The site on this carrier domain-containing protein from Saccharothrix posed a problem of mixed chemistry. Acidic and basic side chains lay close together, among threonines and small nonpolar patches spread over helices and loops. An antibody Fv had to complement both kinds of charge and pay for the water it displaced from polar groups. All structures and binding outcomes here came from computational prediction, not measurement.

Target sequence: MGTTPSPAELAGLISRCTGVAVTDRQLADPTTTFSDLGIDSLGLMGVLAELKRSHGVHRDVEMNTEHTPRELLAVLGQEVAR

Starting Fv: VH: QVQLKQSGAELVRPGASVKLSCKASGYNFTSYYMNWLKKRPGQGLEWIARISPQRGKAYYNENFKDKATLTAEKSSSNVYMQLSSLTSEDSAVYFCARDIGEYDYDLTFGLDVWGTGTTVTVSS VL: DIVMTQSQKFMSTSGGDRVSITCKTSQNVASTLAWFQQKPGQSPKLLIYSASNRHTGVSDRFTGSGSGTEFIFTISYAQSEDLADYFCHQEFKVPFTFGAGTKLELK

Co-folded model of the target and the binder:
């Protein structure tokens, strides 16, 4: 069983895993990528791993640094709704 | 006073390329996304792409990915759009337009300042 | 792509009446919806951003409402200067898309 993190929870998780502070605009913007935020592949992998542990994400989420935090939130929302 | 000045009308032959410019003034150029849009008579506006002038990174409508290339020049506060392999379907008015909010700070969406448009005519 | 549907291509006014234009979206766009006015030979002018916020300098006769998939733009007291094309625009999902427009005409 998994839960969808709120935008605030995701921002906090990103900060803990990568040290990068993310603004509300950056979370909502459809084009701002993890790479644009200065998050590298190792940092993103850490974020995805922590989501599995803390929010019970049931399947591997395929993301790379050219995806956006907003896309991640959308995918997690789809997972819960299914 | 926030202003976007676009380059003049272009008459070009099929198969050629053209480079349109949009010069920004009156605001912090690197803090706002810049967009390019296409308007043909009798049709709605089409979004082509946006660029972050701060990072020089552009984000494209998939339909224009092989047609348009956006660049930004911070020193002159210019954004450029090059259109390649021109056909009659590329004949249109092209607008640049700025996002309303600073992309790092404001949770706002809209295009608040528009250029006057550049007419491109591709002759047969 | 998110399709933006404005069902009325034309609307008529005698002046002084209330005019409402609907924009329906094929997907939920939350409140990331803007309304524009365009007069012949001019660039579009932003009237409403983020569904319901009036842009600086825009008359309070113009209002926007709605969220999700249905949005309404209203002119509370139409004037001759309001004769123009009006269209909605979403910035929720790439590619950003526009409605085809509704032309407000004089009866």
């Amino acid at each position: 069983m998994g839960t969808t993190p709120s935008p605030a929870e995701l921002a906090g998780l990103i900060s803990r895993c990568t040290g990068v502070a993310v603004t509300d605009r950056q979370l909502a913007d459809p084009t701002t990528t993890f790479s644009d935020l200065g998050i590298d592949s190792l940092g993103l992998m850490g974020v995805l791993a922590e989501l599995k542990r803390s929010h019970g994400v049931h399947r591997d989420v395929e993301m790379n640094t050219e995806h956006t935090p907003r896309e991640l939130l959308a995918v997690l929302g789809q997972e819960v709704a299914r | 006073q926030v202003q976007l000045k676009q380059s003049g009308a272009e008459l070009v032959r099929p198969g050629a390329s053209v480079k349109l410019s949009c010069k920004a003034s009156g605001y912090n150029f690197t803090s706002y996304y810049m967009n390019w849009l296409k308007k043909r008579p009798g049709q709605g506006l089409e979004w082509i792409a946006r660029i972050s002038p701060q990072r020089g990174k552009a984000y494209y409508n998939e339909n224009f990915k092989d047609k348009a290339t956006l660049t930004a020049e911070k020193s002159s506060s210019n954004v450029y759009m090059q259109l390649s392999s021109l056909t009659s379907e590329d004949s249109a008015v092209y607008f640049c337009a700025r996002d309303i909010g600073e992309y790092d700070y404001d949770l706002t969406f809209g295009l608040d300042v528009w250029g006057t448009g550049t007419t491109v005519t591709v002759s047969s | 792509d998110i399709v933006m549907t404005q069902s009325q291509k034309f609307m008529s006014t005698s002046g002084g009446d209330r005019v409402s234009i609907t924009c329906k979206t094929s997907q939920n766009v939350a409140s990331t919806l803007a309304w524009f006015q365009q007069k012949p030979g001019q660039s579009p002018k932003l009237l409403i951003y983020s569904a319901s916020n009036r842009h600086t300098g825009v008359s309070d006769r113009f209002t926007g409402s709605g969220s999700g998939t249905e949005f309404i733009f209203t002119i509370s007291y139409a004037q001759s200067e309001d004769l123009a094309d009006y269209f909605c625009h979403q910035e929720f999902k790439v590619p950003f898309t526009f409605g085809a427009g509704t032309k407000l005409e004089l009866k």

Binder residues carry H: or L: for the heavy or light chain, and unprefixed residues belong to the target. Numbering runs sequentially along each chain, without an antibody numbering scheme.

In the starting model, CDR-H1 and CDR-H2 faced the loop from Asp29 to Thr32 and the nearby Asp36 and Glu66. CDR-H3 lay against the helical stretch around Arg25, and CDR-L3 reached Pro30 and Arg70. This design was the first lead.

## Trial 1: H:Arg50 and H:Tyr59

H:R50T with H:Y59H was predicted to weaken binding greatly. In CDR-H2, H:Arg50 had formed a salt bridge with Asp29 and both hydrogen-bonded to and packed against Thr31, despite the like charge of Arg25 nearby. H:Tyr59 had rested on Thr31 and hydrogen-bonded to Asp36. The variant could not be placed reliably, so its contacts were unknown, but threonine has neither the reach nor the charge for that salt bridge.

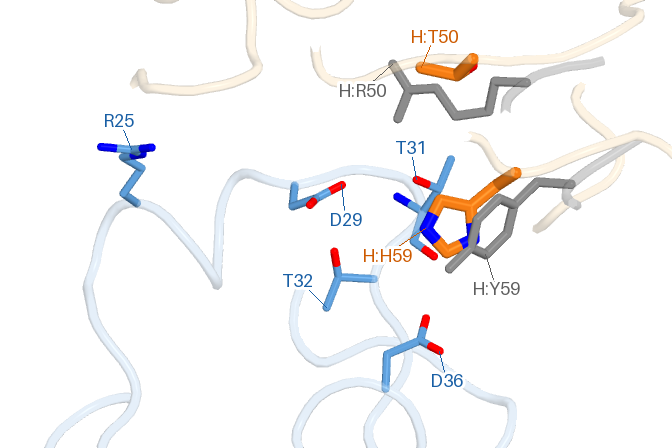
H:R50T and H:Y59H near Arg25, Asp29, Thr31, Thr32 and Asp36, with old side chains in gray, new ones in orange and target residues in blue. Dashes in these pictures mark polar contacts in a single prediction; a bond that most other predictions lack is treated as absent in the text.

## Trial 2: H:Tyr33, H:Leu107 and L:Glu91

With H:Y33L, H:L107M and L:E91W, predicted affinity sank below that of the current lead. H:Tyr33 in CDR-H1 had packed against Asp29 and hydrogen-bonded to Thr32, H:Leu107 had leaned on Asp24, and L:Glu91 had only grazed Pro30 and Arg70. No dependable pose emerged. Leucine's lack of a hydroxyl and tryptophan's bulk were both plausible causes.

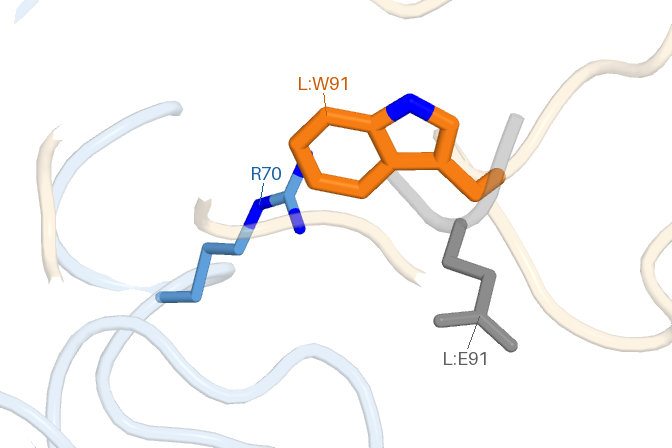
L:E91W beside Arg70.

## Trial 3: H:Arg50 and H:Asp106

The sequence containing H:R50Y and H:D106N bound far more loosely in the prediction, and its placement was uncertain. Tyrosine can pack and donate a hydrogen bond, but it cannot replace arginine's charge against Asp29. H:Asp106 in CDR-H3 had made only marginal contact with Arg25, which made H:Arg50 the likelier source of the loss.

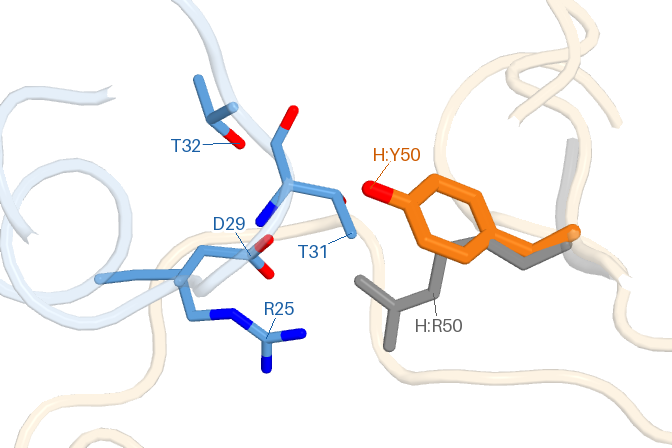
H:R50Y overlaid on the lead's pose, with Arg25, Asp29, Thr31 and Thr32.

## Trial 4: H:Asp106 and L:Phe92

The substitution set H:D106E and L:F92L underperformed the current lead in predicted binding. L:Phe92 in CDR-L3 had packed against Arg70 and made a backbone hydrogen bond with it. Leucine offers no aromatic face to an arginine, while glutamate lengthened the acid at the edge of Arg25. Without a trustworthy pose, neither explanation could be checked.

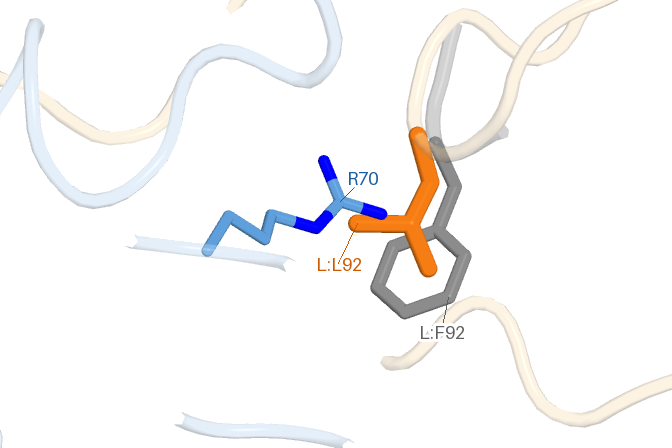
L:F92L overlaid on the lead's pose, beside Arg70.

## Trial 5: H:Tyr33, H:Arg50 and H:Thr108

H:Y33D, H:R50N and H:T108I together were predicted to weaken binding severely, and the model found no settled arrangement. The first two put an acid where tyrosine had covered Asp29 and removed that residue's positive partner, a combination likely to repel. H:Thr108 had held Arg25 through a backbone hydrogen bond, which isoleucine could in principle have kept.

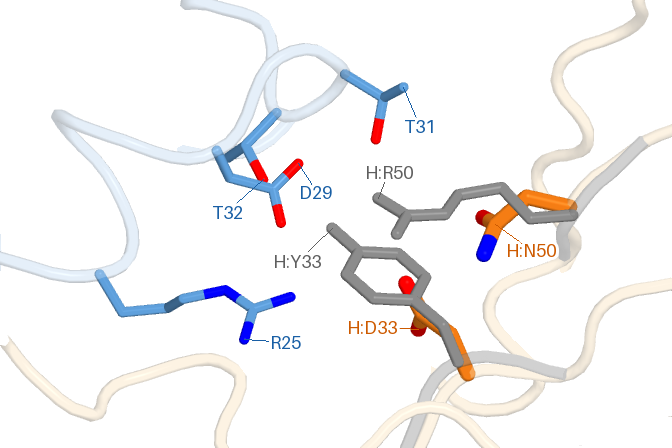
H:R50N and H:Y33D overlaid on the lead's pose, with Arg25, Asp29, Thr31 and Thr32.

## Trial 6: H:Thr108 and L:Phe92

The predicted affinity of the H:T108D and L:F92Y variant rose far above that of the current lead. L:Tyr92 kept the phenylalanine's contacts with Arg70 and also packed against and hydrogen-bonded to Glu79. H:Asp108 preserved the backbone bond to Arg25, and its negative charge may have suited that neighborhood, although no salt bridge appeared.

Elsewhere, H:Tyr33 gained a hydrogen bond to Asp29, H:Lys57 packed against Asp36, and H:Leu107 against Arg25. Neither substitution could be credited alone, and both were carried forward in the new lead.

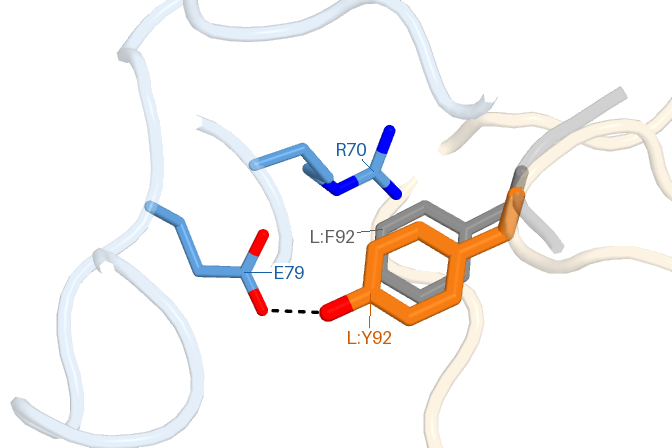
L:F92Y with Arg70 and Glu79.

## Trial 7: H:Tyr33 and H:Asp106

The sequence containing H:Y33G and H:D106E was modelled as binding much more loosely, with no reliable pose. Glycine removed the ring that had covered Asp29 and the hydroxyl available to Asp29 and Thr32. H:Asp106 had by now acquired a backbone bond to Arg25, so a disturbance of CDR-H3 may also have contributed.

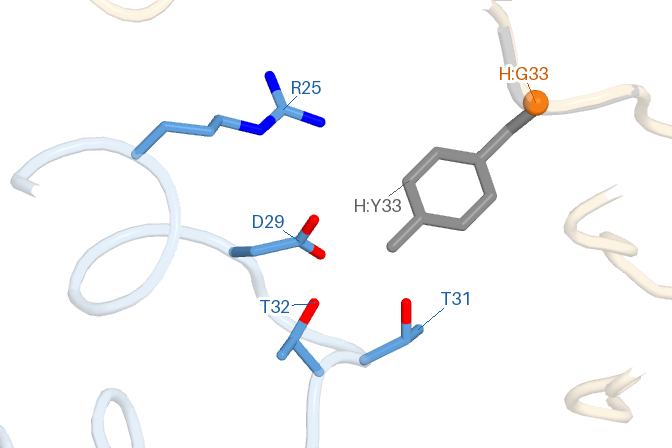
H:Y33G overlaid on the lead's pose, with Arg25, Asp29, Thr31 and Thr32.

## Trial 8: H:Arg50 and L:Tyr92

The pair H:R50N and L:Y92P fell far short of the current lead in predicted binding. Asparagine could not supply the salt bridge to Asp29. Proline removed the side chain that had spanned Arg70 and Glu79, and its constrained backbone may have disrupted the main-chain bond to Arg70. The complex was too uncertain to show which mattered more.

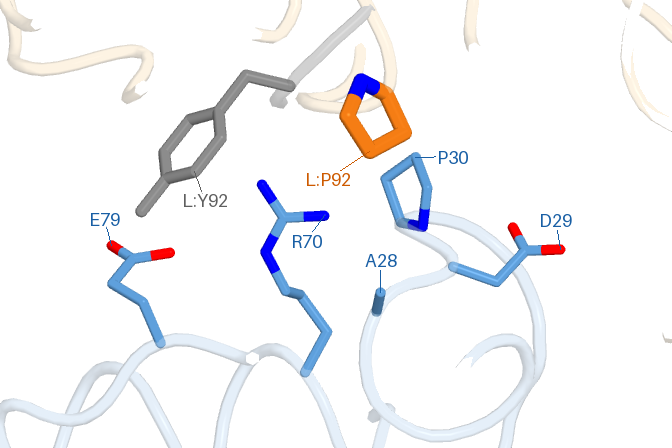
L:Y92P overlaid on the lead's pose, with Ala28, Asp29, Pro30, Arg70 and Glu79.

## Trial 9: H:Arg50 and H:Asp106

H:R50E with H:D106E was predicted to weaken binding sharply and left the pose unresolved. Reversing the charge at H:50 could have relieved repulsion from Arg25, but it also set a carboxylate against Asp29. The result suggested that pairing with Asp29 mattered more, although the longer acid at H:106 again confounded the comparison.

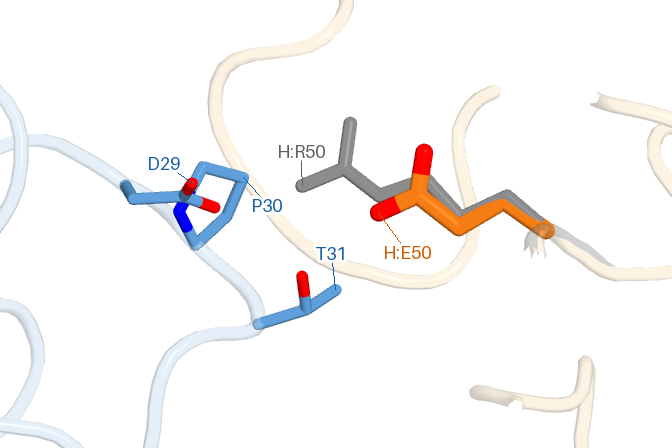
H:R50E overlaid on the lead's pose, with Asp29, Pro30 and Thr31.

## Trial 10: H:Asp99, H:Asp106 and H:Leu107

With H:D99V, H:D106W and H:L107K, computed affinity dropped far below that of the current lead. H:Asp99, a salt-bridge partner of Arg25 at the start, only brushed it in this lead, while H:Asp106 held it by a backbone bond. H:Leu107 had packed against Asp24, Arg25 and Val80 and made a backbone bond with Arg82. No credible pose remained, perhaps because removing acids and adding lysine made CDR-H3 a poor match for Arg25.

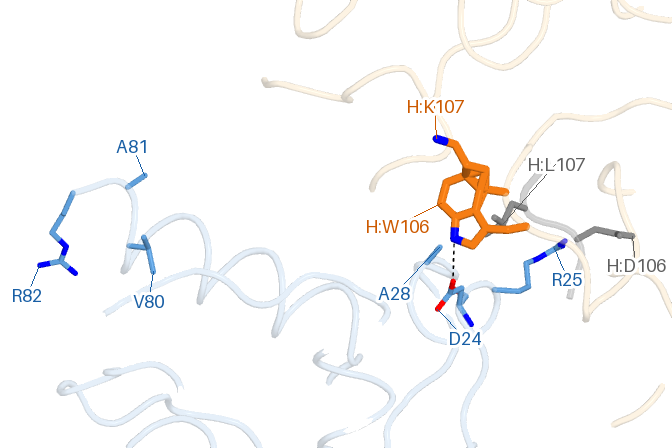
H:L107K and H:D106W with Asp24, Arg25, Ala28, Val80, Ala81 and Arg82.

## Trial 11: H:Arg55 and L:Thr32

The sequence containing H:R55N and L:T32I was predicted to bind more loosely. H:Arg55 in CDR-H2 had packed against Asp36, whereas the shorter, neutral asparagine made no lasting contact. L:Ile32 in CDR-L1 just reached Arg70, where threonine had touched nothing consistently. H:Tyr33 also lost its bond to Thr32, and H:Lys57 lost its packing on Asp36 and its salt bridge to Glu66, suggesting that H:Arg55 helped seat its neighbors.

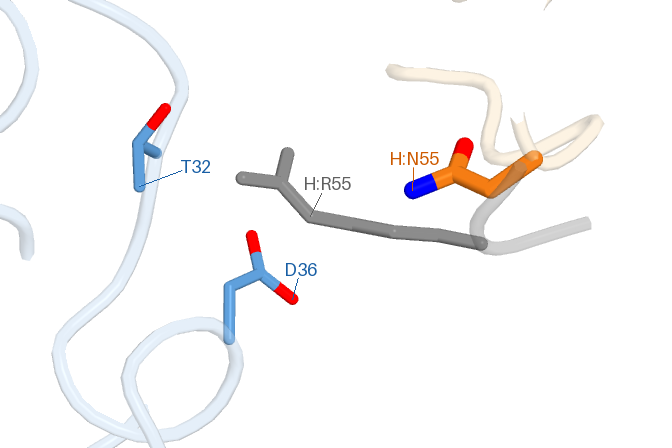
H:R55N with Thr32 and Asp36.

## Trial 12: H:Arg50 and H:Lys57

The set H:R50L and H:K57R trailed the current lead by a wide margin in predicted binding and could not be positioned with confidence. Arginine at H:57 retained the charge that lysine had presented to Asp36 and Glu66, while leucine at H:50 offered Asp29 and Thr31 no polar group. Every replacement of H:Arg50 had now accompanied a large predicted loss, though none was tested alone.

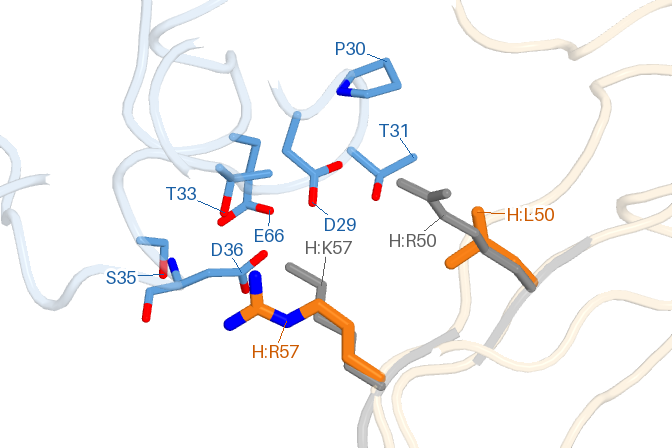
H:R50L and H:K57R overlaid on the lead's pose, with Asp29, Pro30, Thr31, Thr33, Ser35, Asp36 and Glu66.

## Trial 13: H:Arg55 and L:Tyr92

H:R55M with L:Y92W weakened predicted binding. Methionine, like asparagine, failed to keep contact with Asp36, so length without charge seemed insufficient. L:Trp92 retained the packing and backbone bond with Arg70 but gave up Glu79. A new backbone bond between L:Glu91 and Arg70 apparently did not compensate.

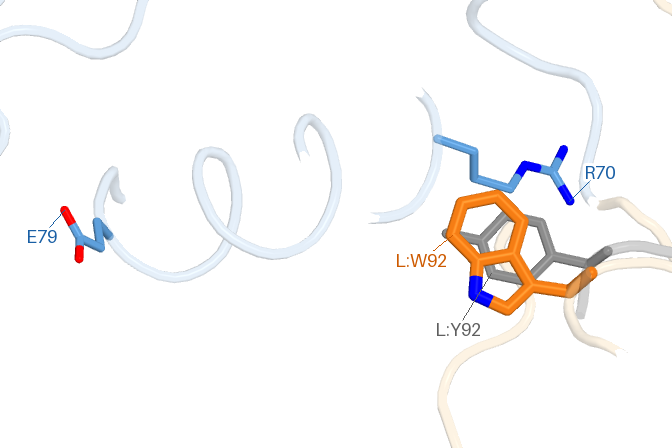
L:Y92W with Arg70 and Glu79.

## Trial 14: H:Tyr59 and L:Ala30

The H:Y59H and L:A30R variant's predicted affinity slipped below that of the current lead. H:His59 kept tyrosine's contacts with Thr31 and Asp36 and added a bond to the Thr31 backbone. In CDR-L1, L:Arg30 formed a salt bridge with Glu79, which alanine had scarcely reached. H:Phe109 also gained contact with Asp29, L:Ser50 with Arg82, and L:Val94 with Pro30.

Against these gains, H:Tyr33 lost its hold on Asp29 and H:Lys57 its packing on Asp36. The contacts did not clearly explain the result, but peripheral gains may have been worth less than these central losses.

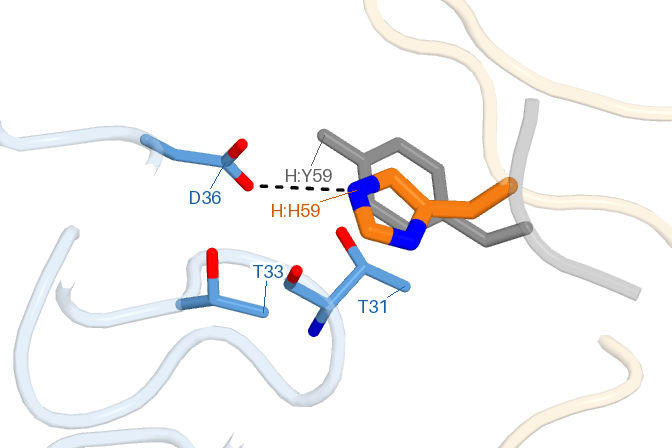
H:Y59H with Thr31, Thr33 and Asp36.

## Trial 15: H:Leu107 and L:Thr32

The sequence containing H:L107D and L:T32I bound less tightly in the model. Aspartate gave up leucine's contacts with Asp24, Arg25, Val80 and Arg82 and placed a negative charge close to Asp24. L:Ile32 again only skimmed Arg70, and L:Tyr92 lost Glu79. Lost packing and repulsion at H:107 offered the simplest explanation, although L:T32I had now appeared in two declines.

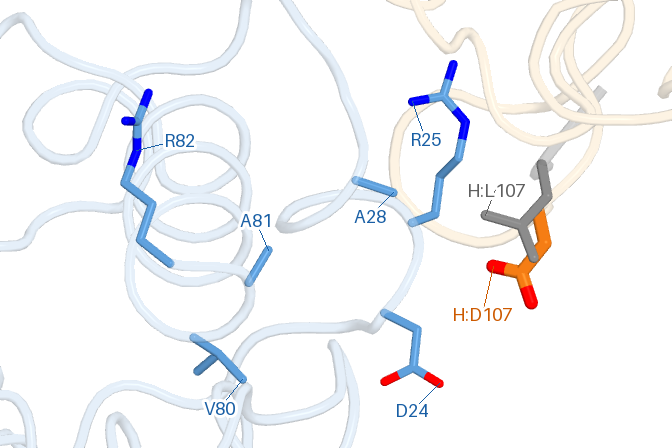
H:L107D with Asp24, Arg25, Ala28, Val80, Ala81 and Arg82.

## Trial 16: H:Tyr103, L:Ala30 and L:Lys93

The set H:Y103I, L:A30E and L:K93L outperformed the current lead in predicted binding. L:Lys93 had merely brushed Pro30, whereas leucine packed against Arg70, Glu71 and Ala74 on the target's helix. L:Glu30 lightly touched Arg70 instead of Glu79, and H:Ile103 gave up tyrosine's faint contacts with Arg25 and Asp29.

The new packing and a more negative surface near Arg70 plausibly explained the gain. L:Tyr92 lost Glu79, showing that this contact was not required for a better prediction. All three substitutions were carried forward.

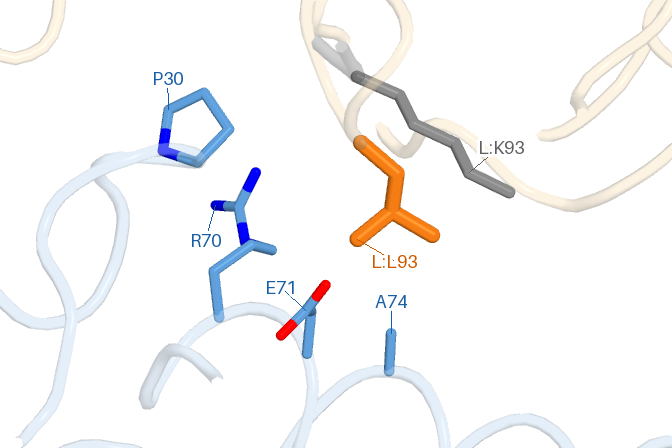
L:K93L with Pro30, Arg70, Glu71 and Ala74.

## Trial 17: H:Glu102 and L:Phe96

H:E102D with L:F96L was predicted to strengthen binding. H:Asp102 came within slight contact of Arg25, where glutamate had made no persistent contact, and L:Leu96 packed against Pro30 as phenylalanine had. These local changes explained little. A small reseating may have mattered more, since H:Tyr33 gained a hydrogen bond to Thr31, and H:Arg55 gained packing on Thr32 and a salt bridge to Asp36. Both substitutions were kept.

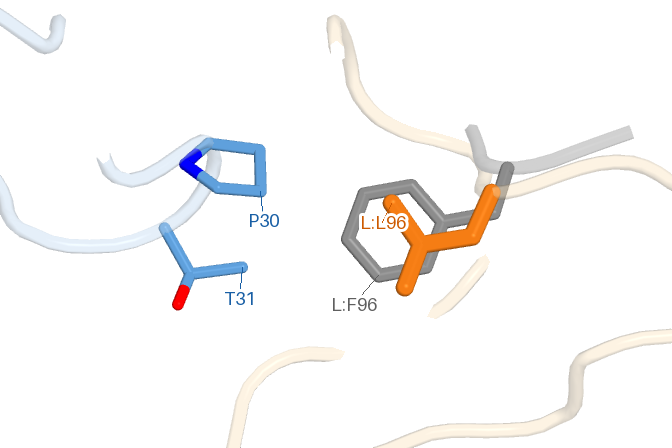
L:F96L with Pro30 and Thr31.

## The resulting design

The trial 17 design was the best overall, with a confidently modelled interface and predicted binding far above the start. It carried H:E102D, H:Y103I, H:T108D, L:A30E, L:F92Y, L:K93L and L:F96L.

Final Fv: VH: QVQLKQSGAELVRPGASVKLSCKASGYNFTSYYMNWLKKRPGQGLEWIARISPQRGKAYYNENFKDKATLTAEKSSSNVYMQLSSLTSEDSAVYFCARDIGDIDYDLDFGLDVWGTGTTVTVSS VL: DIVMTQSQKFMSTSGGDRVSITCKTSQNVESTLAWFQQKPGQSPKLLIYSASNRHTGVSDRFTGSGSGTEFIFTISYAQSEDLADYFCHQEYLVPLTFGAGTKLELK

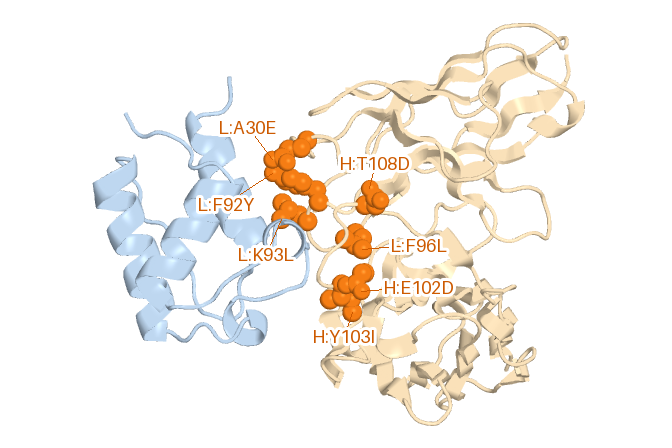
The whole final complex, with the target in pale blue, the binder in pale orange and side chains that differ from the start as orange spheres.

## What the target asked of a binder

Since substitutions always came in groups, preferences at single positions remained inferences. The predictions favored long basic side chains facing the target's acids: H:Arg50 at Asp29, H:Arg55 at Asp36, and H:Lys57 at Asp36 and Glu66. Beside them they favored rings able to hydrogen-bond, with H:Tyr33 at Asp29, Thr31 and Thr32, and H:Tyr59 at Thr31 and Asp36.

Around Arg25 they favored an acidic CDR-H3, with a salt bridge from H:Asp99, backbone bonds from H:Asp106 and H:Asp108, and nonpolar packing from H:Leu107 and H:Phe109. On the light chain, the preferred arrangement had L:Tyr92 against Arg70, L:Glu30 in a salt bridge with it, L:Leu93 on Glu71 and Ala74, and aliphatic L:Val94 and L:Leu96 on Pro30.

The predictions disfavored replacing H:Arg50 or H:Tyr33, neutralizing H:Arg55, putting a charge at H:107 and removing the aromatic ring at L:92. An added salt bridge at the rim did not improve predicted binding when contacts at Asp29 and Asp36 were lost with it.